Designing a minibinder against a bacterial DMP19-family protein

The target is a bacterial DNA mimic protein DMP19 C-terminal domain-containing protein.

Target sequence: MNISNAAVDAVFAKYADKDVDIQSLNDFDRSVILSISAQGIIDSGGFITFFEGDIQEGVDYQWFVDAYRNIGMEQLATNFAEILSLFPEGTPQVDLDERQNHLLRFFDDESPEYINILGALENAFFDNNESVYAAAEAYIVAKS

Starting binder sequence: MSLVKYLIEYRTALKPFRKFIRRLEANGFDEELEEEFEEFFYENFPDNFDVVMRALRYHRRRRR

Structure prediction before any mutation:
């Protein structure tokens, strides 16, 4: 547990119960919200859980890659980009059924691709969970 | 629901999710506890219910 998450918590509280567009946020708040939120989903349910979300409309998944890079988690940003490159057009399919069918083939833990390639990329996120939170906190503190 | 609102709401579900998952893991994913998990998240986090259930499924597959 990271006791020093106060600055990250403040960012999330700032936008609680508001209907704001992600692209209207300043670069620092956006990076924290995207990186910490993605990390929470990935750590709790893997990339299959992250990509199955029905939030595809208008989402540019490069935003998540940039967010991890901005807070200083360069290897995770690289791993995220590599995982995106496994989708046919370099990004999760907009159509939910197509995306779910792709995820079943590539992110199922019974798949050879998952065990050998995707699992290794995904494990970095599990192994660095505390580091992501610490990096986001340091990022916000340095900005102030 | 905007992306920002969706992401923030999911984050508020993480603490109870992790607590419930520890209970499930300690009890071998007992069916009555899984039903309790489902009812709790359906009532309290309806907008994130589907993603929370997917995350439960992910943990169940990894159990010993």
């Amino acid at each position: 547990m990271n006791i020093s998450n106060a600055a990250v918590d403040a960012v999330f509280a700032k936008y609680a119960d508001k209907d704001v567009d992600i692209q209207s946020l300043n670069d620092f708040d956006r990076s924290v919200i995207l990186s910490i939120s993605a990390q929470g989903i990935i750590d709790s349910g893997g990339f299959i859980t992250f990509f199955e979300g029905d939030i595809q409309e208008g989402v540019d998944y490069q935003w998540f890659v940039d967010a991890y890079r901005n807070i200083g988690m360069e290897q995770l940003a690289t791993n995220f980009a590599e995982i995106l490159s496994l989708f046919p057009e370099g990004t999760p399919q907009v159509d939910l059924d197509e995306r779910q069918n792709h995820l079943l083939r590539f992110f199922d833990d019974e798949s050879p691709e998952y065990i050998n390639i995707l699992g290794a990329l995904e494990n970095a996120f599990f192994d660095n969970n505390e580091s992501v939170y610490a990096a986001a906190e340091a990022y916000i503190v340095a900005k102030s | 629901m905007s992306l920002v609102k969706y992401l923030i709401e999911y984050r508020t579900a993480l603490k109870p999710f992790r607590k419930f998952i520890r209970r499930l893991e300690a009890n071998g994913f007992d069916e009555e506890l899984e039903e309790e998990f489902e009812e709790f998240f359906y009532e309290n986090f309806p907008d994130n219910f589907d993603v929370v259930m997917r995350a439960l499924r992910y943990h169940r597959r990894r159990r010993r």

Every structure and binding effect described here is computed rather than measured.

1. Problem: How would the binder substitutions L3I and R11Y change the interaction with the target? Solution: They are predicted to weaken it. Ile3 keeps leucine's hydrophobic partners and adds target Phe64. Tyr11 still lies against target Phe12 and adds Ile36, but only hydrogen-bonds to Asp9, where arginine forms a salt bridge. The lost charge may matter, although the binder also shifts.

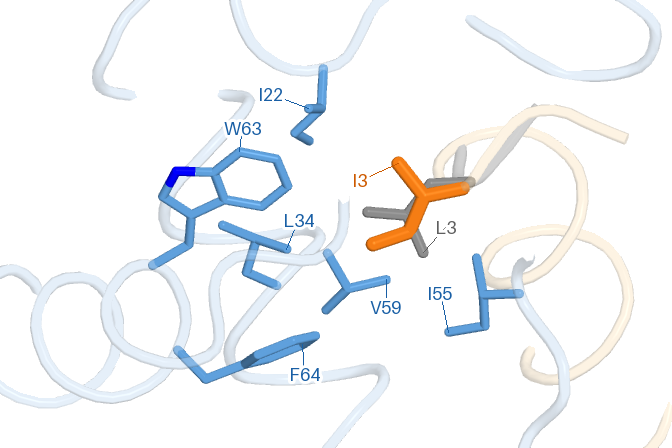
L3I near target Ile22, Ile55 and Phe64, with the old side chain gray, the new one orange and target residues blue. In every panel, a dashed line is a polar contact in that particular model; the text goes by what most predictions agree on, which may be fewer bonds.

2. Problem: How is binding affected by F17N, R54E and Y58H? Solution: Very negatively, in the prediction, and no reliable binding arrangement emerges. In the parent sequence, Phe17 rests on target Ser44, Arg54 pairs with target Glu52, and Tyr58 covers target Gly45, Gly46 and Phe126. A glutamate facing Glu52 probably brings repulsion, while the other substitutions reduce packing surface.

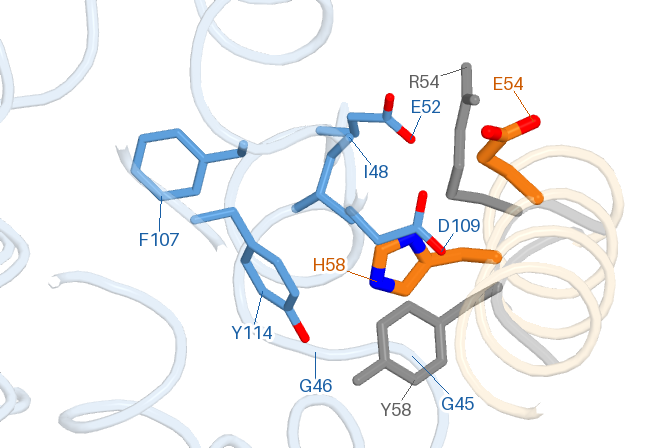
Y58H and R54E near target Gly45, Gly46 and Glu52.

3. Problem: Do L7I, R54K and R61L strengthen or weaken the complex? Solution: They greatly weaken the modelled complex, leaving the binder's placement uncertain. The original Leu7 touches target Ser37, while Arg54 and Arg61 form salt bridges with target Glu52 and Asp109. Leucine cannot keep the latter bridge, but any of the three changes could be responsible.

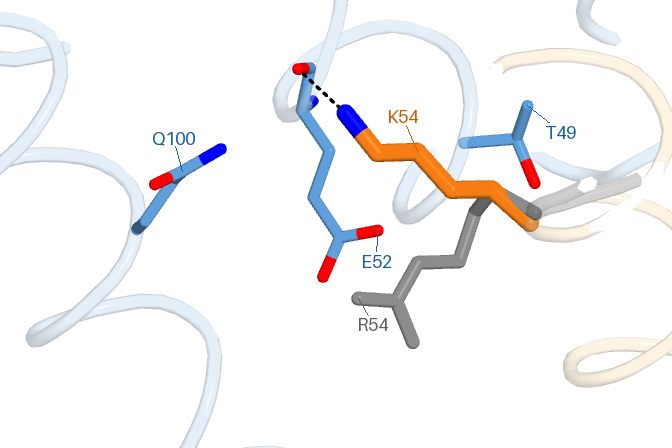
R54K near target Thr49, Glu52 and Gln100.

4. Problem: What is the call on L7Y with R18M: keep, cut or indifferent? Solution: Cut; predicted binding worsens sharply, with no dependable structure to inspect. Tyrosine may be too bulky where Leu7 meets target Ser37, and methionine lacks the charge that pairs Arg18 with target Asp43.

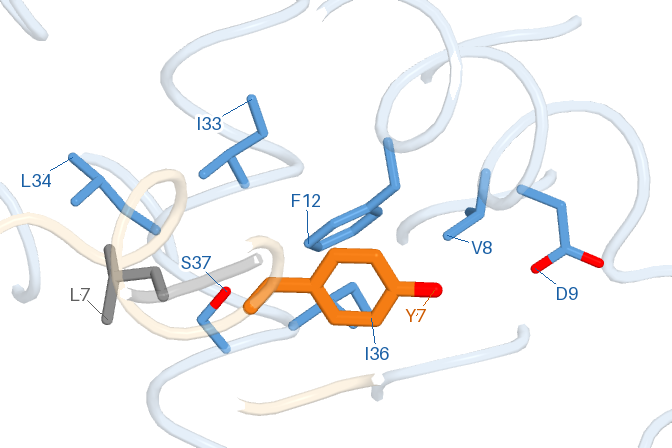
L7Y overlaid on the parent's pose, near target Phe12, Ile33 and Ser37.

5. Problem: Rate R18V with A55S: helps, hurts or neutral? Solution: Neutral, by prediction, so the parent sequence stays. Val18 gives up the salt bridge to target Asp43, suggesting that it is dispensable here. Ser55, like alanine, only grazes target Ser44, Gly45 and Thr49. New hydrogen bonds from binder Arg11 and Tyr58 may offset the loss.

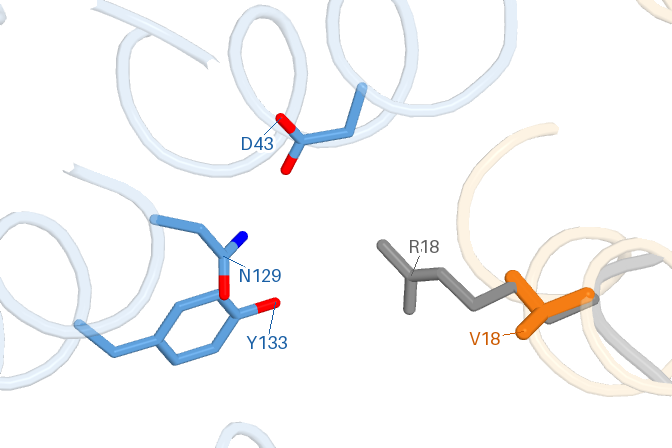
R18V near target Asp43, Asn129 and Tyr133.

6. Problem: How would R11L and A55Y change the interaction? Solution: They are expected to weaken it severely, and the binder cannot be placed reliably. Leucine cannot reproduce Arg11's salt bridge to target Asp9. Tyrosine at binder position 55 may also crowd target Ser44, Gly45 and Thr49, which even alanine brushes.

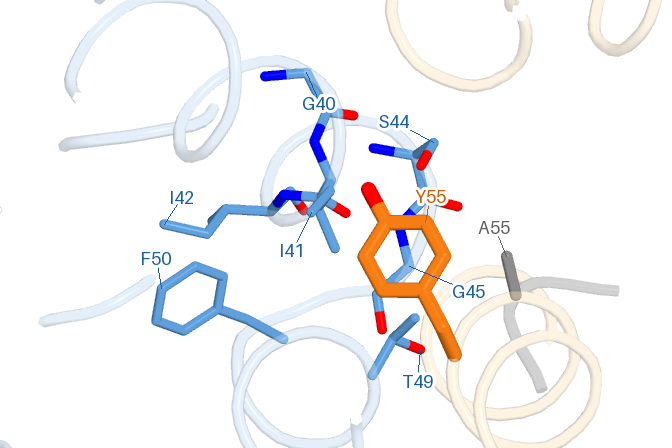
A55Y overlaid on the parent's pose, near target Ser44, Gly45 and Thr49.

7. Problem: How is binding affected by L14I and F17W? Solution: Predicted binding suffers greatly, and the bound geometry is unclear. The parent's Leu14 and Phe17 lie against target Gly40 and Ser44. Such small residues allow close approach, perhaps leaving little room for different branching or a larger ring.

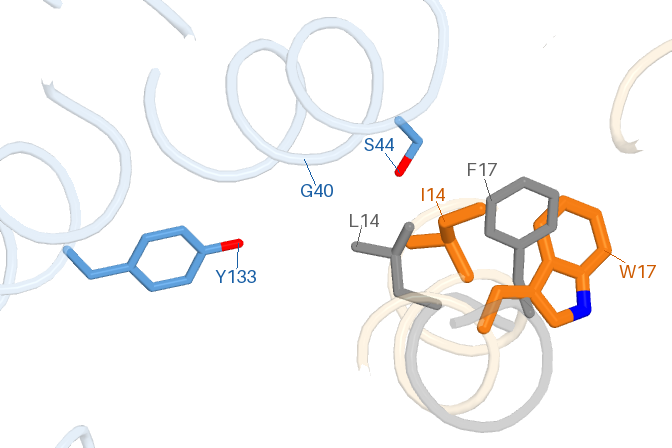
L14I and F17W near target Gly40, Ser44 and Tyr133.

8. Problem: Do L3Q and Y6F strengthen or weaken the complex? Solution: They strengthen it in the prediction, and both enter the parent sequence. Gln3 gives up leucine's contacts with target Val59 and Trp63, but hydrogen-bonds to Asp21 and the backbones of Ile22 and Glu57. Its amide plausibly suits these loops' available backbone groups. Phe6 keeps target Ile55 and adds Gly53 and Asp54. The binder shifts, losing Arg11's bridge to target Asp9, and neither substitution can take sole credit.

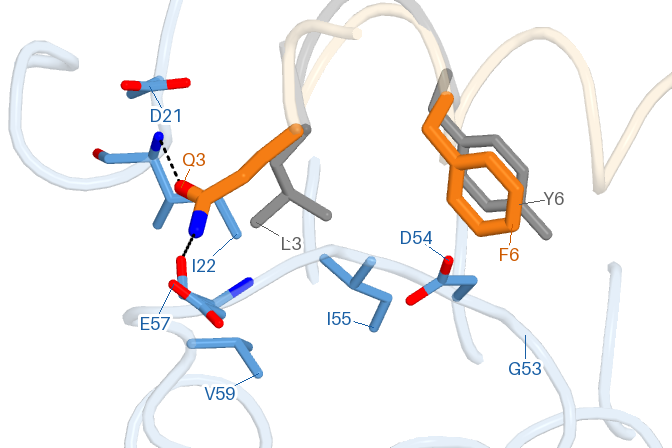
L3Q and Y6F near target Asp21, Ile22, Ile55 and Glu57.

9. Problem: Keep, cut or indifferent on S2F with V4A? Solution: Cut; computed binding is much worse. Phe2 loses serine's packing and its hydrogen bond to the target Val20 backbone. Ala4 touches only target Val20, whereas valine also reaches Asp21, Ile22 and Leu25. The binder moves and its Gln3 loses hydrogen bonds, suggesting that these residues anchor it together.

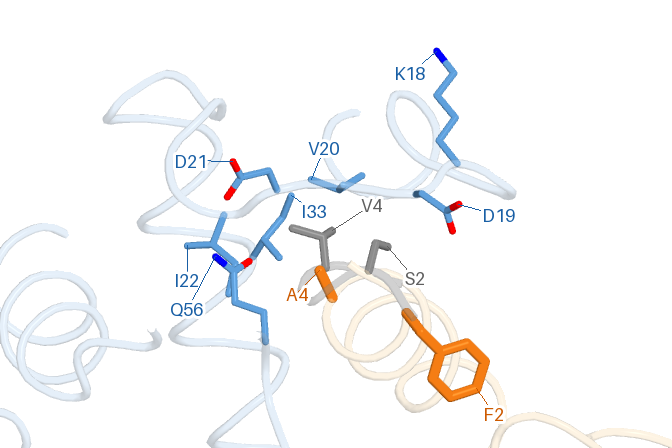
V4A and S2F near target Asp19, Val20 and Ile22.

10. Problem: Does F6T with R61Y help, hurt or do neither? Solution: It hurts predicted binding. Thr6 retains target Ile55 but loses the ring's contacts with Gly53 and Asp54. Tyr61 keeps target Ile115 and gains Phe107, yet forfeits the salt bridge to Asp109. The new packing apparently cannot cover these losses.

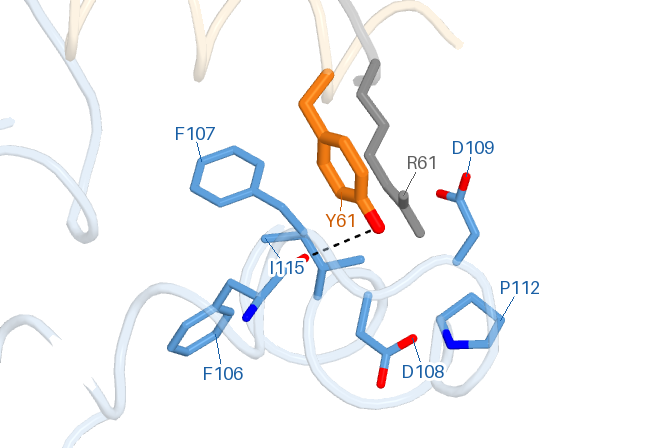
R61Y near target Phe107, Asp109 and Ile115.

11. Problem: How would R22N and H59T change the interaction? Solution: They would weaken it, according to the prediction. Asn22 loses arginine's salt bridge to target Asp43. Thr59 loses histidine's hydrogen bond to the target Ser44 backbone and merely skims Gly45. Both replacements may be too short to reach those partners.

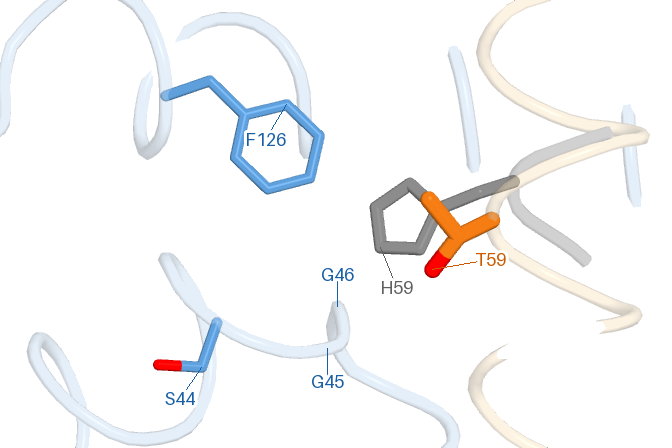
H59T near target Ser44, Gly45 and Gly46.

12. Problem: How is binding affected by R18V and V51L? Solution: Negatively, as modelled. Val18 still touches target Ser44 but cannot pair with Asp43, while Leu51 makes less contact with target Thr49 than valine does. Binder Phe17 also loses target Gly45. In this arrangement, little seems to replace what is lost.

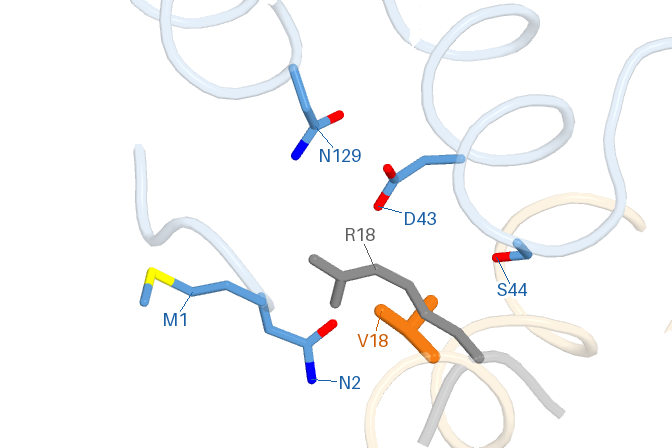
R18V near target Met1, Asp43 and Ser44.

13. Problem: Do R11I and R22K strengthen or weaken the complex? Solution: They are predicted to weaken it greatly. Arg11 runs along target Ile36, Ser37 and Gly40 and hydrogen-bonds to Tyr133, whereas isoleucine reaches only Ser37. Lys22 keeps its charge but loses the bridge to target Asp43. Arginine's reach may matter at either site.

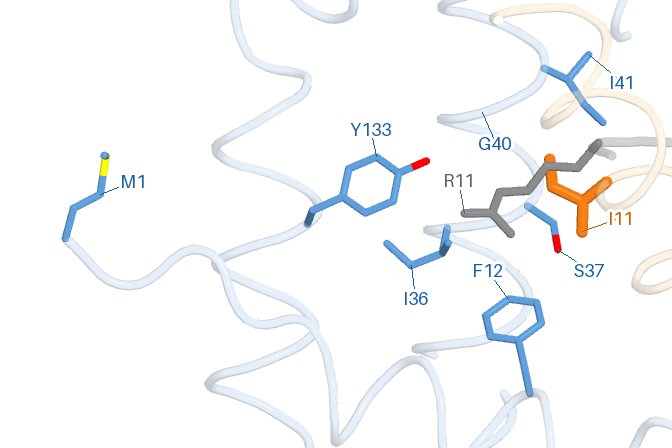
R11I near target Ile36, Ser37, Gly40 and Tyr133.

14. Problem: What is the call on V4P, R11M and L14V: keep, cut or indifferent? Solution: Cut; expected binding falls steeply, and no trustworthy complex results. Proline lacks the amide hydrogen that Val4 probably uses to bond with the target Val20 backbone. Methionine is unlikely to replace Arg11's hydrogen bond to target Tyr133, and valine shortens the side chain through which Leu14 meets target Ile41 and Thr49.

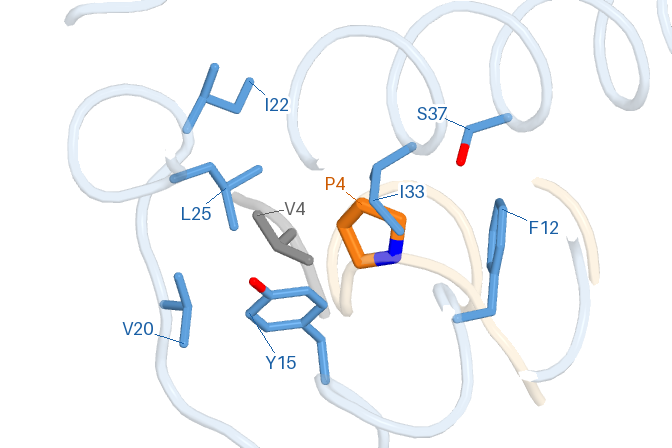
V4P overlaid on the parent's pose, near target Val20, Ile22 and Leu25.

15. Problem: Rate Y10F, R57M and Y58P together: helps, hurts or neutral? Solution: Hurts badly, by prediction. Pro58 loses all of tyrosine's contacts, including target Ile48, Phe107, Ile115 and a hydrogen bond to Glu122, and may distort the binder's third helix. Phe10 loses the hydrogen bond to the target Thr49 backbone. Binder position 57 has no lasting contact before or after.

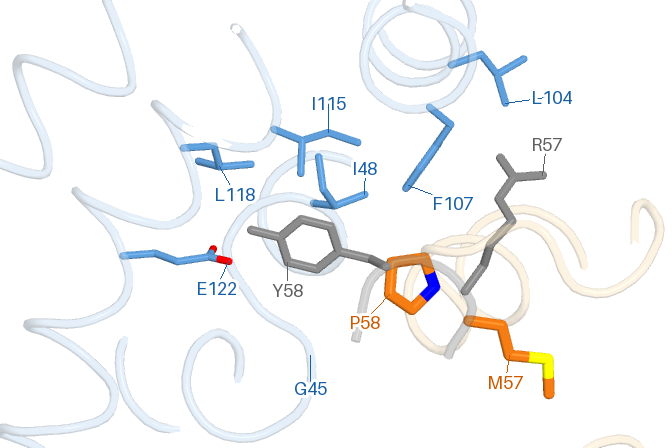
Y58P and R57M near target Ile48, Phe107 and Glu122.

16. Problem: How would I8V and R62K change the interaction? Solution: They are predicted to strengthen it, and both are carried forward. Val8 keeps target Phe12 but releases Tyr15. Lys62 hydrogen-bonds to target Tyr114, leaving arginine's partners Gly119, Glu122, Asn123 and Phe126. These local changes do not explain the gain. It may come from a shift that restores binder Tyr10's hydrogen bond to target Ser44 and binder Arg11's bridge to target Asp9.

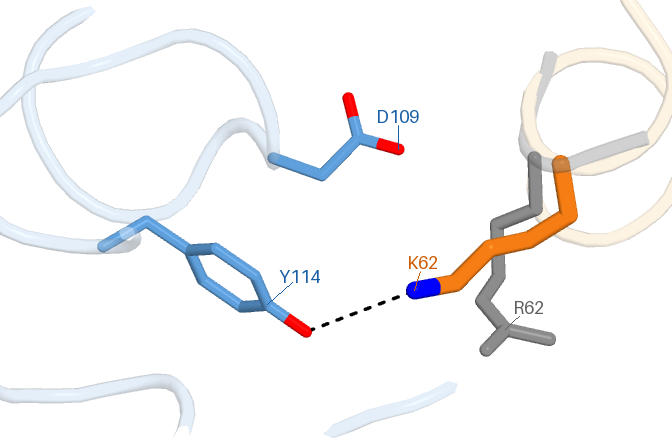
R62K near target Asp109 and Tyr114, with the old binder overlaid on the new pose.

17. Problem: How is binding affected by Y10F and K15F? Solution: Negatively, in the prediction. Phe10 keeps target Ile41 and adds Gly40, but lacks the hydroxyl for bonding to Ser44. Phe15 reaches target Asn2, where lysine has no stable partner. The missing hydroxyl is a plausible cause, though it is not tested alone.

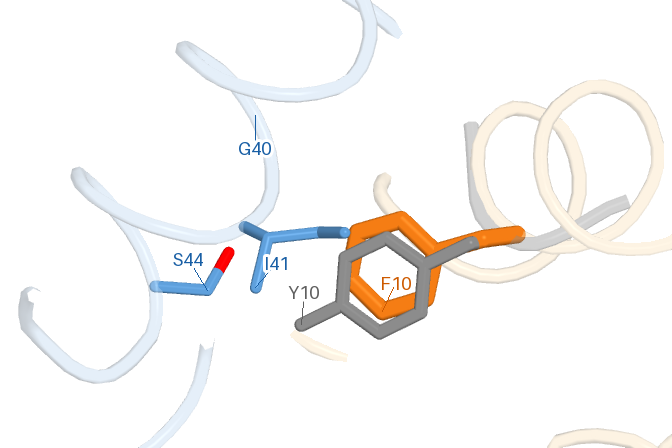
Y10F near target Gly40, Ile41 and Ser44.

18. Problem: Do E9Q, R18V and V51L strengthen or weaken the complex? Solution: They strengthen the modelled complex, and all are kept. Leu51 settles against target Ile41 and Thr49, which valine scarcely reaches in this parent. Val18 trades the bridge to target Asp43 for contact with Met1, and binder Leu14 and Lys15 gain target Ile3. R18V and V51L lower predicted binding in design 12, so the difference may lie in the shifted parent or in E9Q, which removes a negative charge without making lasting contact.

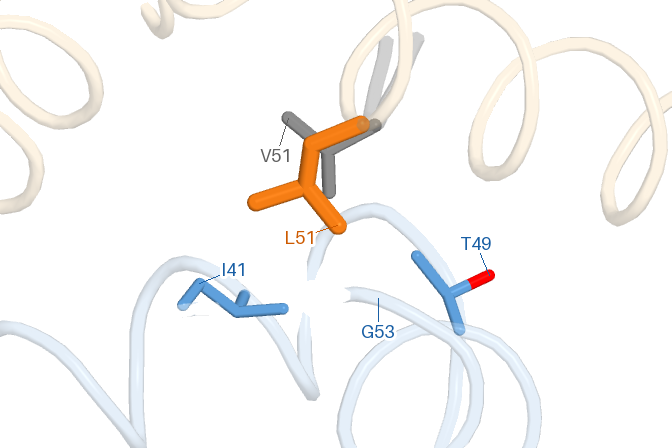
V51L near target Ile41, Thr49 and Gly53.

Design 18 is the best overall, with far better predicted binding than the start and a confidently modelled interface. It carries L3Q, Y6F, I8V, E9Q, R18V, V51L and R62K.

Final binder sequence: MSQVKFLVQYRTALKPFVKFIRRLEANGFDEELEEEFEEFFYENFPDNFDLVMRALRYHRRKRR

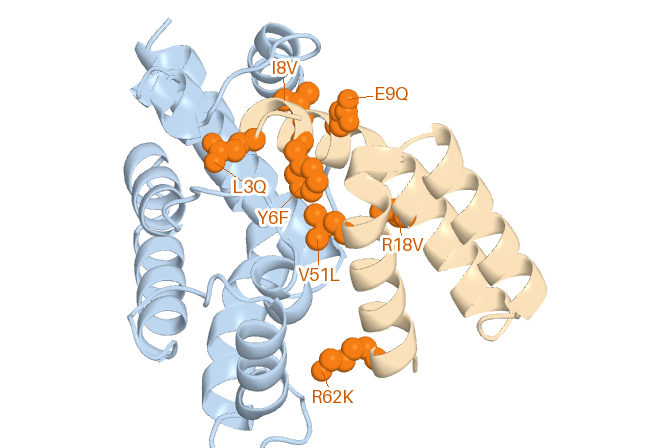
The final complex, with the target pale blue, the binder pale orange and side chains that differ from the start as orange spheres.

What does this target want from a binder? Because substitutions come in groups, preferences at single positions are inferences. At the start of the binder's first helix, the predictions favor Ser2, Gln3 and Val4 for hydrogen bonding to the backbone of target Val20, Ile22 and Glu57. Further along, they favor hydrophobic side chains at positions 6, 7, 8, 14 and 17, a tyrosine at 10 for target Ser44, and a long, positive arginine at 11 for target Asp9 and Tyr133.

On the third helix, they favor Leu51 against target Ile41 and Thr49, aromatic Tyr58 over target Gly45 and Gly46, and His59 bonding to the target Ser44 backbone. Positive side chains at 54, 57 and 62 complement target Glu52 and Asp109.

The predictions disfavor proline at binder positions 4 and 58, larger aromatics at 2, 7, 17 and 55, an acid at 54, and replacing Arg11. Preferences at 18 and 51 appear to depend on the rest of the binder and how it sits.